# Tuning a minibinder against a VOC family protein

Our target is a VOC family protein from Bacteroidota.

Target sequence: MAKTSYIPEGYNAVIPALAFKGADAAIKWYKNVFDAKEKMRFDNPDKTVAHAELTIGDDVIMLSEENPEFNKSPKTLKGNSVTLCMYVPDVDATIKKALDNNAKLIKPAEDQFYGDRSGRIEDPFGYLWIISTHVRDVSEEEMKKAMEEMAHEHA

Starting binder: SLALAQYFLELMIGADSGNYSLSMQADEREYRAIAAITRRLFRKKTGSDASSSEEHVDADGTRIIELHARRLDVTISYSPEGVARVDTAHKPQ

Co-folded model of the target and the binder:
């Protein structure tokens, strides 16, 4: 019989736990825009979200309504120190859908020398996202050449 | 995970008031574990004054177990889509 993994099936070793002002709306937004799937949800008696888990691809994120004793949302903090990076099948479609649903564009999607097409958004809840599609495998040799060319452009 | 589900089941069934709701995507084995844990916690909380229904299936194929006591009702359900759900309803004296 196979040995038990120290990580329960369907969970990742590091799991972001995000606090929201309006976690129910955030769950709906992530399901709509990021194609997230609801894995678990525990509601307080007042119907606010005490704890929720969504999957995006194979990874879990955790969400909750903010509770000043434990955590504060970006809206309450008027800021956010964490940027989440995620890979999606089509960064252009995902960013367009995010913008159609009240996200703010920080940086348009652009092909990078290392083989990703990446852009940056702020979601309506104040979280920052780098959204990428891996579009090409770039060899170590190509990577070195591209970096050398960039260094000369700034000299 | 079942560990986190059990943690919330202990919280919601152990509470003295309030209506709580837990849902999770679960396979058959996980649903049966959730149901077993819930029944055990309910019996511990309510003692001998509890009653329970047999599992029955509603019109949309959802499997349902109802647990009743003087101050607490608990409903356990498992949808055809694989969602296990536990709801508590605290009753006034």
């Amino acid at each position: 019989m196979a040995k038990t993994s120290y990580i329960p099936e369907g969970y990742n070793a590091v799991i972001p736990a995000l606090a929201f002002k309006g976690a129910d709306a955030a769950i709906k937004w992530y399901k709509n825009v990021f194609d997230a799937k609801e894995k678990m949800r525990f509601d307080n008696p007042d119907k606010t979200v005490a704890h929720a888990e969504l999957t995006i691809g194979d990874d879990v994120i955790m969400l909750s309504e903010e509770n000043p004793e434990f955590n504060k949302s970006p809206k309450t903090l008027k800021g956010n120190s964490v940027t989440l990076c995620m890979y999606v099948p089509d960064v252009d479609a995902t960013i367009k859908k995010a913008l159609d649903n009240n996200a703010k564009l920080i940086k348009p999607a652009e092909d990078q020398f290392y083989g990703d097409r990446s852009g940056r958004i702020e979601d309506p809840f104040g979280y920052l996202w780098i959204i990428s599609t891996h579009v090409r495998d770039v060899s170590e040799e190509e990577m070195k050449k591209a970096m050398e060319e960039m260094a000369h452009e700034h000299a | 995970s079942l560990a986190l589900a059990q943690y919330f089941l202990e919280l919601m069934i152990g509470a003295d008031s309030g209506n709580y709701s837990l849902s999770m995507q679960a396979d058959e084995r996980e649903y049966r574990a959730i149901a077993a844990i819930t029944r055990r916690l309910f019996r511990k909380k309510t003692g001998s004054d509890a009653s329970s229904s047999e599992e029955h299936v509603d019109a949309d194929g959802t499997r349902i177990i109802e647990l009743h006591a003087r101050r607490l009702d608990v409903t356990i359900s498992y949808s055809p889509e694989g969602v296990a759900r536990v709801d508590t309803a605290h009753k006034p004296q």

Every structure and binding effect here comes from computation, not from measurement.

## 1. Positions 8, 23 and 24

We begin with three binder swaps: phenylalanine 8 to glutamate, serine 23 to glutamine and methionine 24 to arginine. Predicted affinity decreases, so the starting binder remains our working design.

Originally, Phe8 in the first helix rests against the target's Met40, Phe42 and His51. In the first strand, Ser23 shares a backbone hydrogen bond with target Arg41, and Met24 grazes target Lys39 and Met40. The variant cannot be placed reliably. A charge on that greasy patch is a plausible problem, but we cannot separate the swaps.

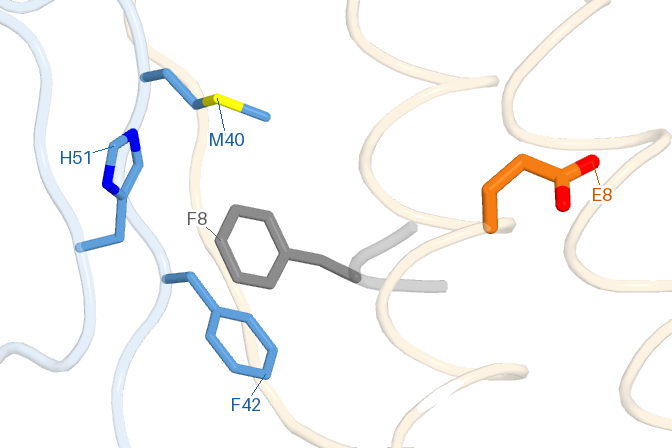
Phenylalanine 8 (gray) to glutamate (orange), laid onto the earlier pose, with target Met40, Phe42 and His51 in blue. Each close-up shows one of several predicted models, with close polar atoms joined by dashes; some don't hold up in repeat predictions, and the text doesn't count them.

## 2. Position 19

Next, asparagine 19 to aspartate leaves predicted affinity essentially unchanged. Either loop residue only brushes the target's Asn44 and Pro45, which may be why the charge matters little. We keep the starting binder.

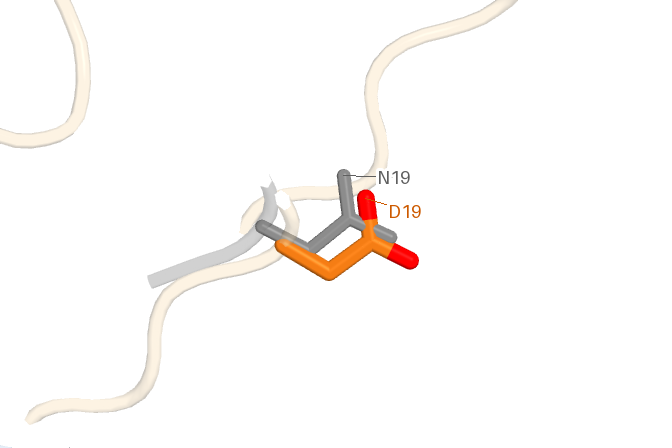
Asparagine 19 to aspartate, with no target residue near enough to draw.

## 3. Positions 15, 19 and 27

Now we combine alanine 15 to serine, asparagine 19 to aspartate and aspartate 27 to serine. Predicted affinity increases, and all three loop swaps enter the working design.

Positions 15 and 27 have no lasting target contact before or after. Asp19 still brushes the target's Asn44 and Pro45, and now Lys47 too. Opposite charges might help, but that swap alone was neutral, so the gain belongs to the combination.

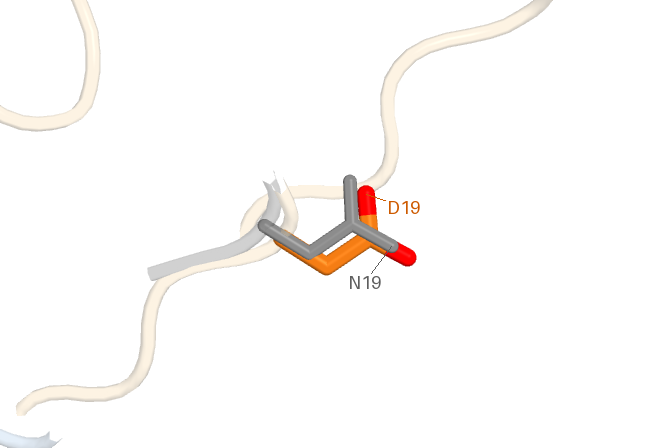
Asparagine 19 to aspartate in the triple swap, with no target residue within drawing range.

## 4. Position 19

With aspartate 19 to glutamate, predicted affinity decreases. Light contacts with the target's Asn44, Pro45 and Lys47 give way to an uncertain binding position. The charge is the same, so perhaps this loop prefers a shorter side chain.

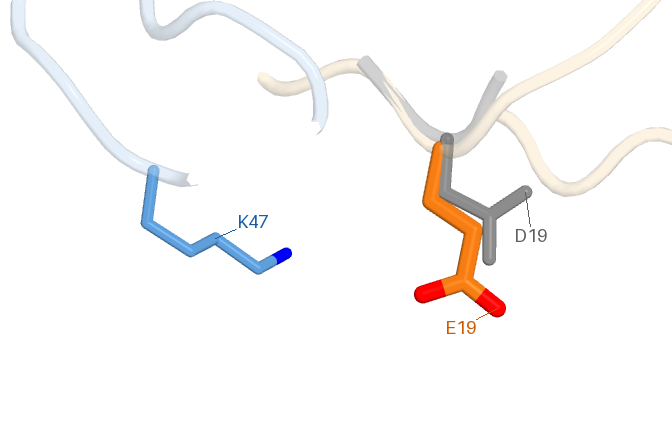
Aspartate 19 to glutamate, beside target Lys47.

## 5. Position 20

What about tyrosine 20 to phenylalanine? Predicted affinity decreases. Tyr20, in the binder's first strand, lies against the target's Phe42 and Pro45, while the variant has no dependable pose. Only a hydroxyl is removed, which suggests it matters, though the contacts do not say why.

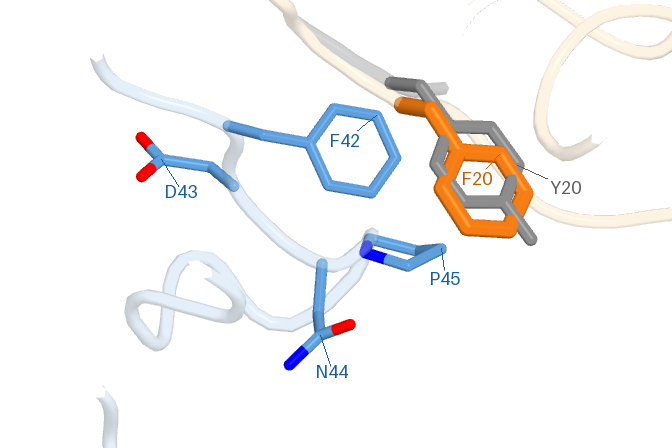
Tyrosine 20 to phenylalanine, with target Phe42, Asp43, Asn44 and Pro45.

## 6. Position 19

Changing aspartate 19 to leucine sharply decreases predicted affinity. Aspartate skims the target's loop around Pro45, and with leucine the complex becomes uncertain. A greasy side chain may be unsuited to this edge of the interface.

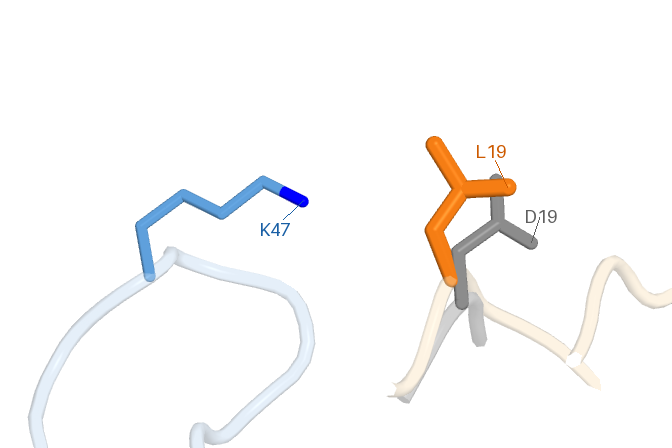
Aspartate 19 to leucine, laid onto the earlier pose near target Lys47.

## 7. Position 22

This step takes leucine 22 to isoleucine, and predicted affinity decreases. Leu22 reaches from the binder's first strand to the target's Met40 and Phe42; the variant's contacts cannot be read reliably. Isoleucine is similarly greasy but branches nearer the backbone, so shape probably counts.

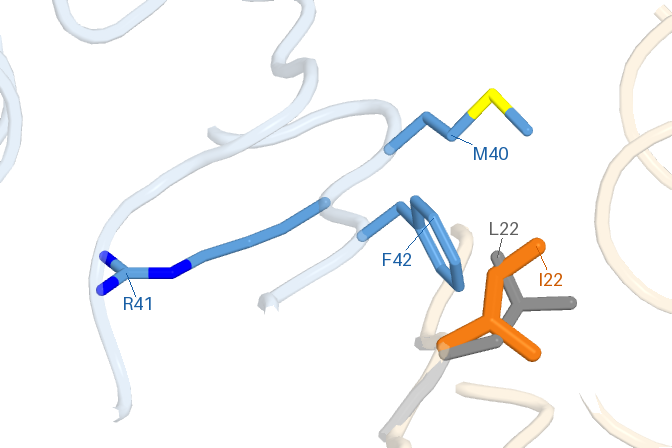
Leucine 22 to isoleucine, with target Met40, Arg41 and Phe42.

## 8. Position 8

Back in the first helix, phenylalanine 8 to tryptophan brings a large decrease in predicted affinity. Phe8 nestles among the target's Met40, Phe42 and His51, whereas tryptophan yields no convincing arrangement. Being aromatic is apparently not enough, and the larger ring may not fit.

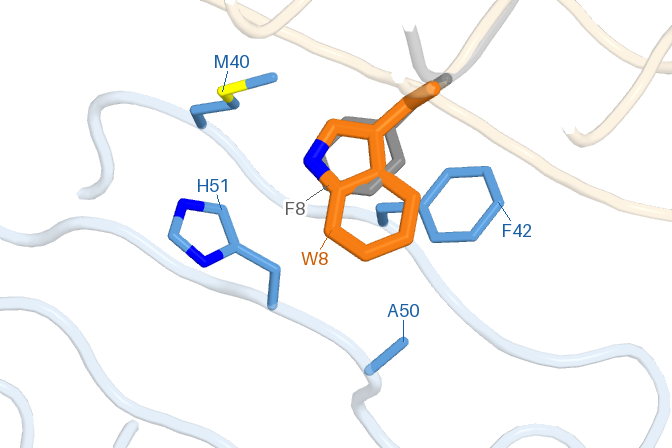
Phenylalanine 8 to tryptophan, with target Met40, Phe42, Ala50 and His51.

## 9. Positions 11, 20 and 22

Here we have leucine 11 to phenylalanine, tyrosine 20 to arginine and leucine 22 to glutamine. Together they decrease predicted affinity.

All three original residues, one from the helix and two from the strand, press against the target's Phe42. Afterward, the binder's placement is unclear. Polar side chains may cover that ring poorly, though no single swap can be blamed.

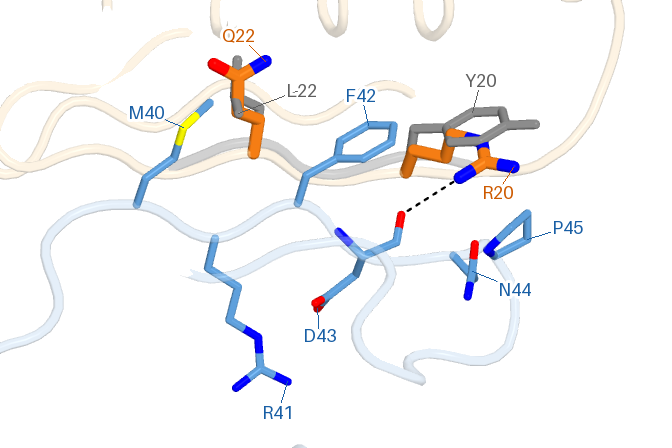
Tyrosine 20 to arginine and leucine 22 to glutamine, along target Met40 through Pro45.

## 10. Position 25

Predicted affinity is next compared for glutamine 25 to glutamate, and it decreases. Both versions of this strand residue lean on the target's Lys39 and hydrogen-bond to it backbone to backbone. Binder Met24 even gains packing against target Met40. Those contacts do not explain the loss, but repulsion from the target's nearby Glu38 might.

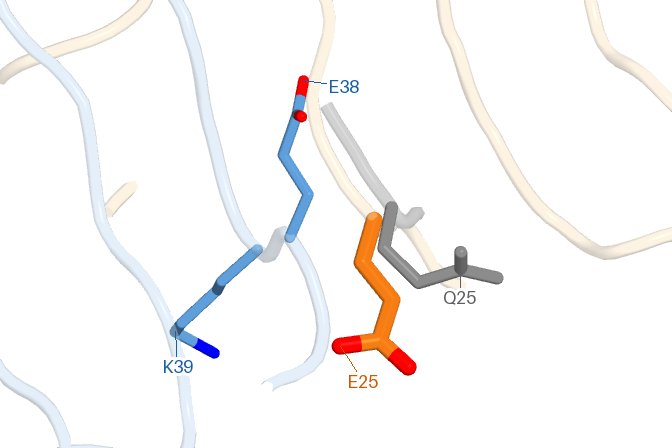
Glutamine 25 to glutamate, beside target Glu38 and Lys39.

## 11. Positions 4, 5 and 12

Three swaps now fall in the first helix: leucine 4 to isoleucine, alanine 5 to methionine and methionine 12 to leucine. Predicted affinity decreases steeply.

Beforehand, Leu4 sits against the target's Met40, Ala5 grazes it, and Met12 meets target Phe42. Afterward, no trustworthy pose emerges. The helix face remains hydrophobic, so its altered shape is a likely cause.

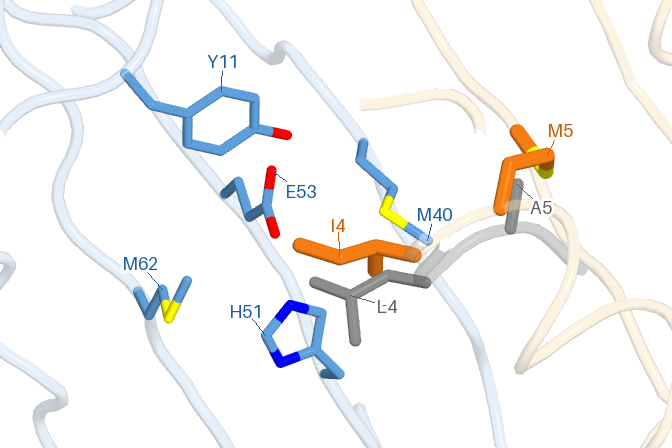
Leucine 4 to isoleucine and alanine 5 to methionine, with target Tyr11, Met40, His51, Glu53 and Met62.

## 12. Position 25

Now take glutamine 25 to arginine. Predicted affinity increases greatly, and Arg25 joins the swaps from step 3 in the working design.

The backbone hydrogen bond to target Lys39 survives, although packing against that residue is lost. Binder Met24 settles onto target Met40, but it did so with glutamate too. Charge fits both results better: near the target's Glu38, positive should be welcome and negative unwelcome. That remains an inference, since no salt bridge is seen.

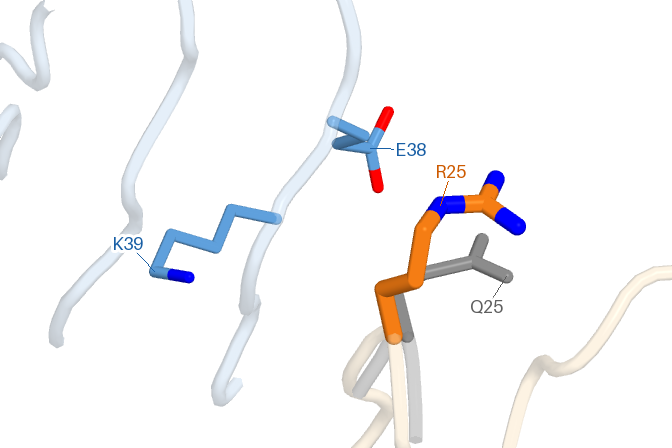
Glutamine 25 to arginine, beside target Glu38 and Lys39.

## 13. Positions 1, 20 and 22

We then combine serine 1 to methionine, tyrosine 20 to phenylalanine and leucine 22 to alanine. The decrease in predicted affinity is large.

Ser1, at the binder's tip, touches target Tyr11 and makes a backbone hydrogen bond to it, while Tyr20 and Leu22 cover target Phe42. The variant cannot be positioned with confidence. Phe20 was already unfavorable alone, and shrinking Leu22 may cost further packing.

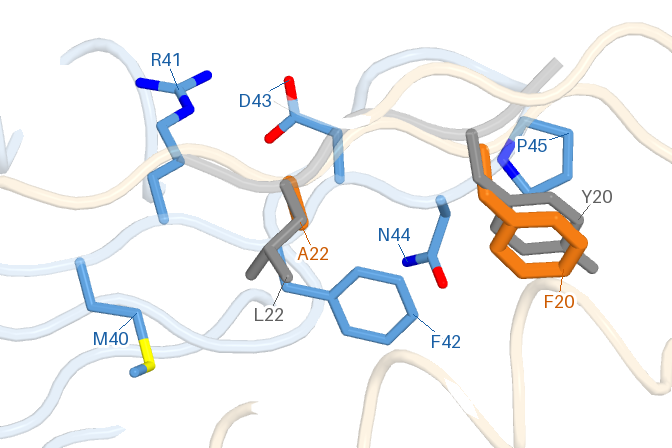
Tyrosine 20 to phenylalanine and leucine 22 to alanine, along target Met40 through Pro45.

## 14. Position 19

When we change aspartate 19 to isoleucine, predicted affinity decreases sharply. Aspartate just reaches the target's Asn44 and Pro45; isoleucine leaves the pose in doubt. As with leucine, this suggests the loop favors a short, polar residue despite its slight contact.

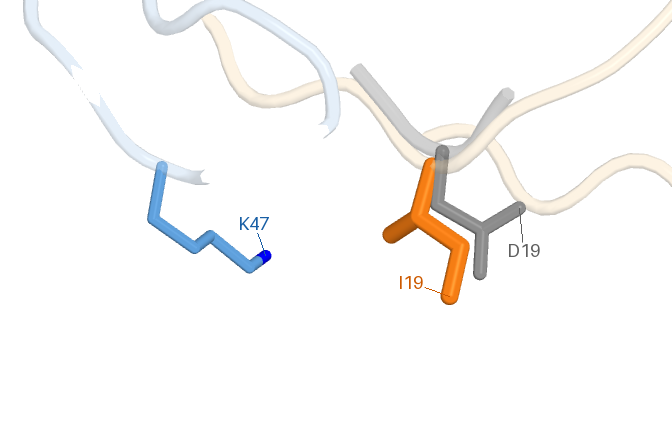
Aspartate 19 to isoleucine, near target Lys47.

## 15. Position 4

Trimming leucine 4 to alanine greatly decreases predicted affinity. From the first helix, leucine spans the target's Met40 and His51, but alanine reaches only Met40. The lost packing is the likely explanation.

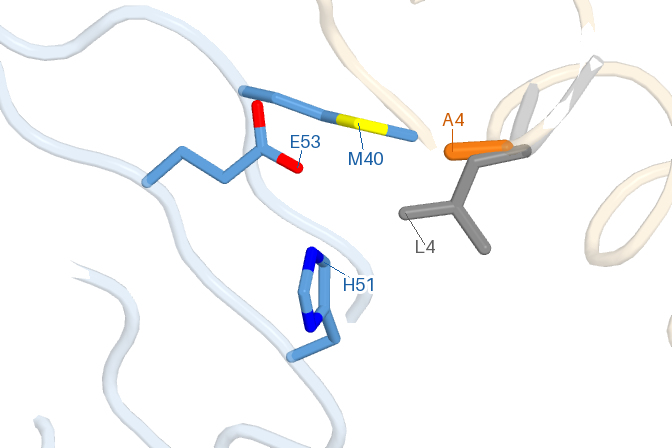
Leucine 4 to alanine, with target Met40, His51 and Glu53.

## 16. Position 7

In the same helix, tyrosine 7 to arginine increases predicted affinity, and we keep it. Neither residue touches the target consistently, so the contacts leave this gain unexplained.

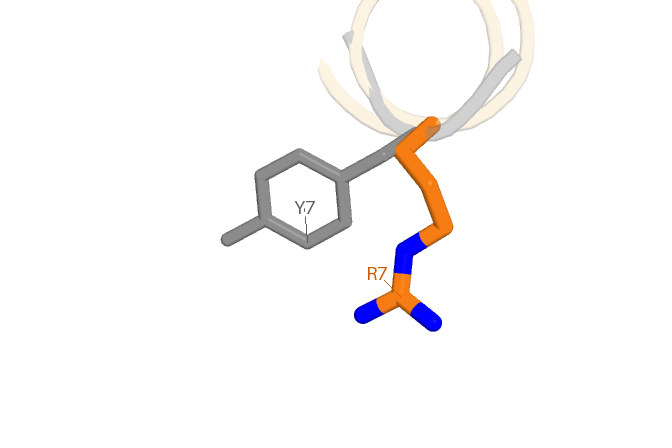
Tyrosine 7 to arginine, with no target residue close enough to draw.

## What this target wants

The best design overall comes from step 16: SLALAQRFLELMIGSDSGDYSLSMRASEREYRAIAAITRRLFRKKTGSDASSSEEHVDADGTRIIELHARRLDVTISYSPEGVARVDTAHKPQ

It carries Arg7, Ser15, Asp19, Ser27 and Arg25. Its modelled interface is confident, and its predicted affinity is far above the starting binder's.

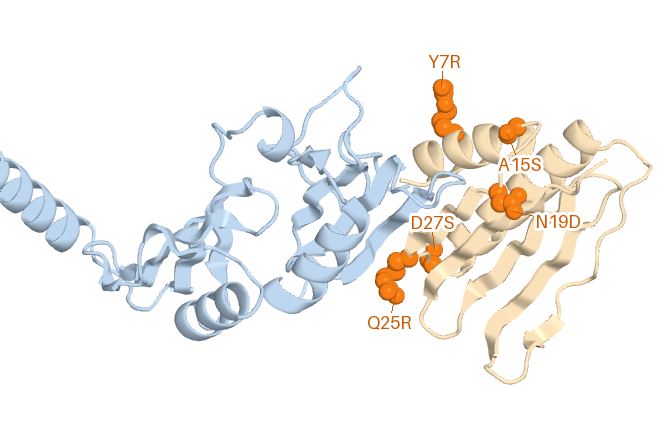
The final complex, with the target pale blue, the binder pale orange and the changed side chains as orange spheres.

So what do the predictions favor? First, a binder strand paired with the target's: Ser21, Ser23 and Arg25 make backbone hydrogen bonds to target Asp43, Arg41 and Lys39, respectively. Binder Ser1 adds a hold on target Tyr11.

Second, they favor closely fitted hydrophobic packing. The binder's Leu4 and Phe8 cover target Met40 and His51, with Met24 also on Met40. Its Phe8, Leu11, Met12, Tyr20 and Leu22 surround target Phe42.

Third, they favor arginine at binder position 25, near target Glu38, and a short polar residue at 19. Arginine at 7 helps for reasons we cannot see.

The predictions argue against glutamate at binder positions 19 or 25, greasy residues at 19, shrinking Leu4 and enlarging Phe8. Even conservative swaps at Tyr20 and Leu22 cost predicted affinity, so this target appears to want the particular shapes of these side chains as well as their chemistry.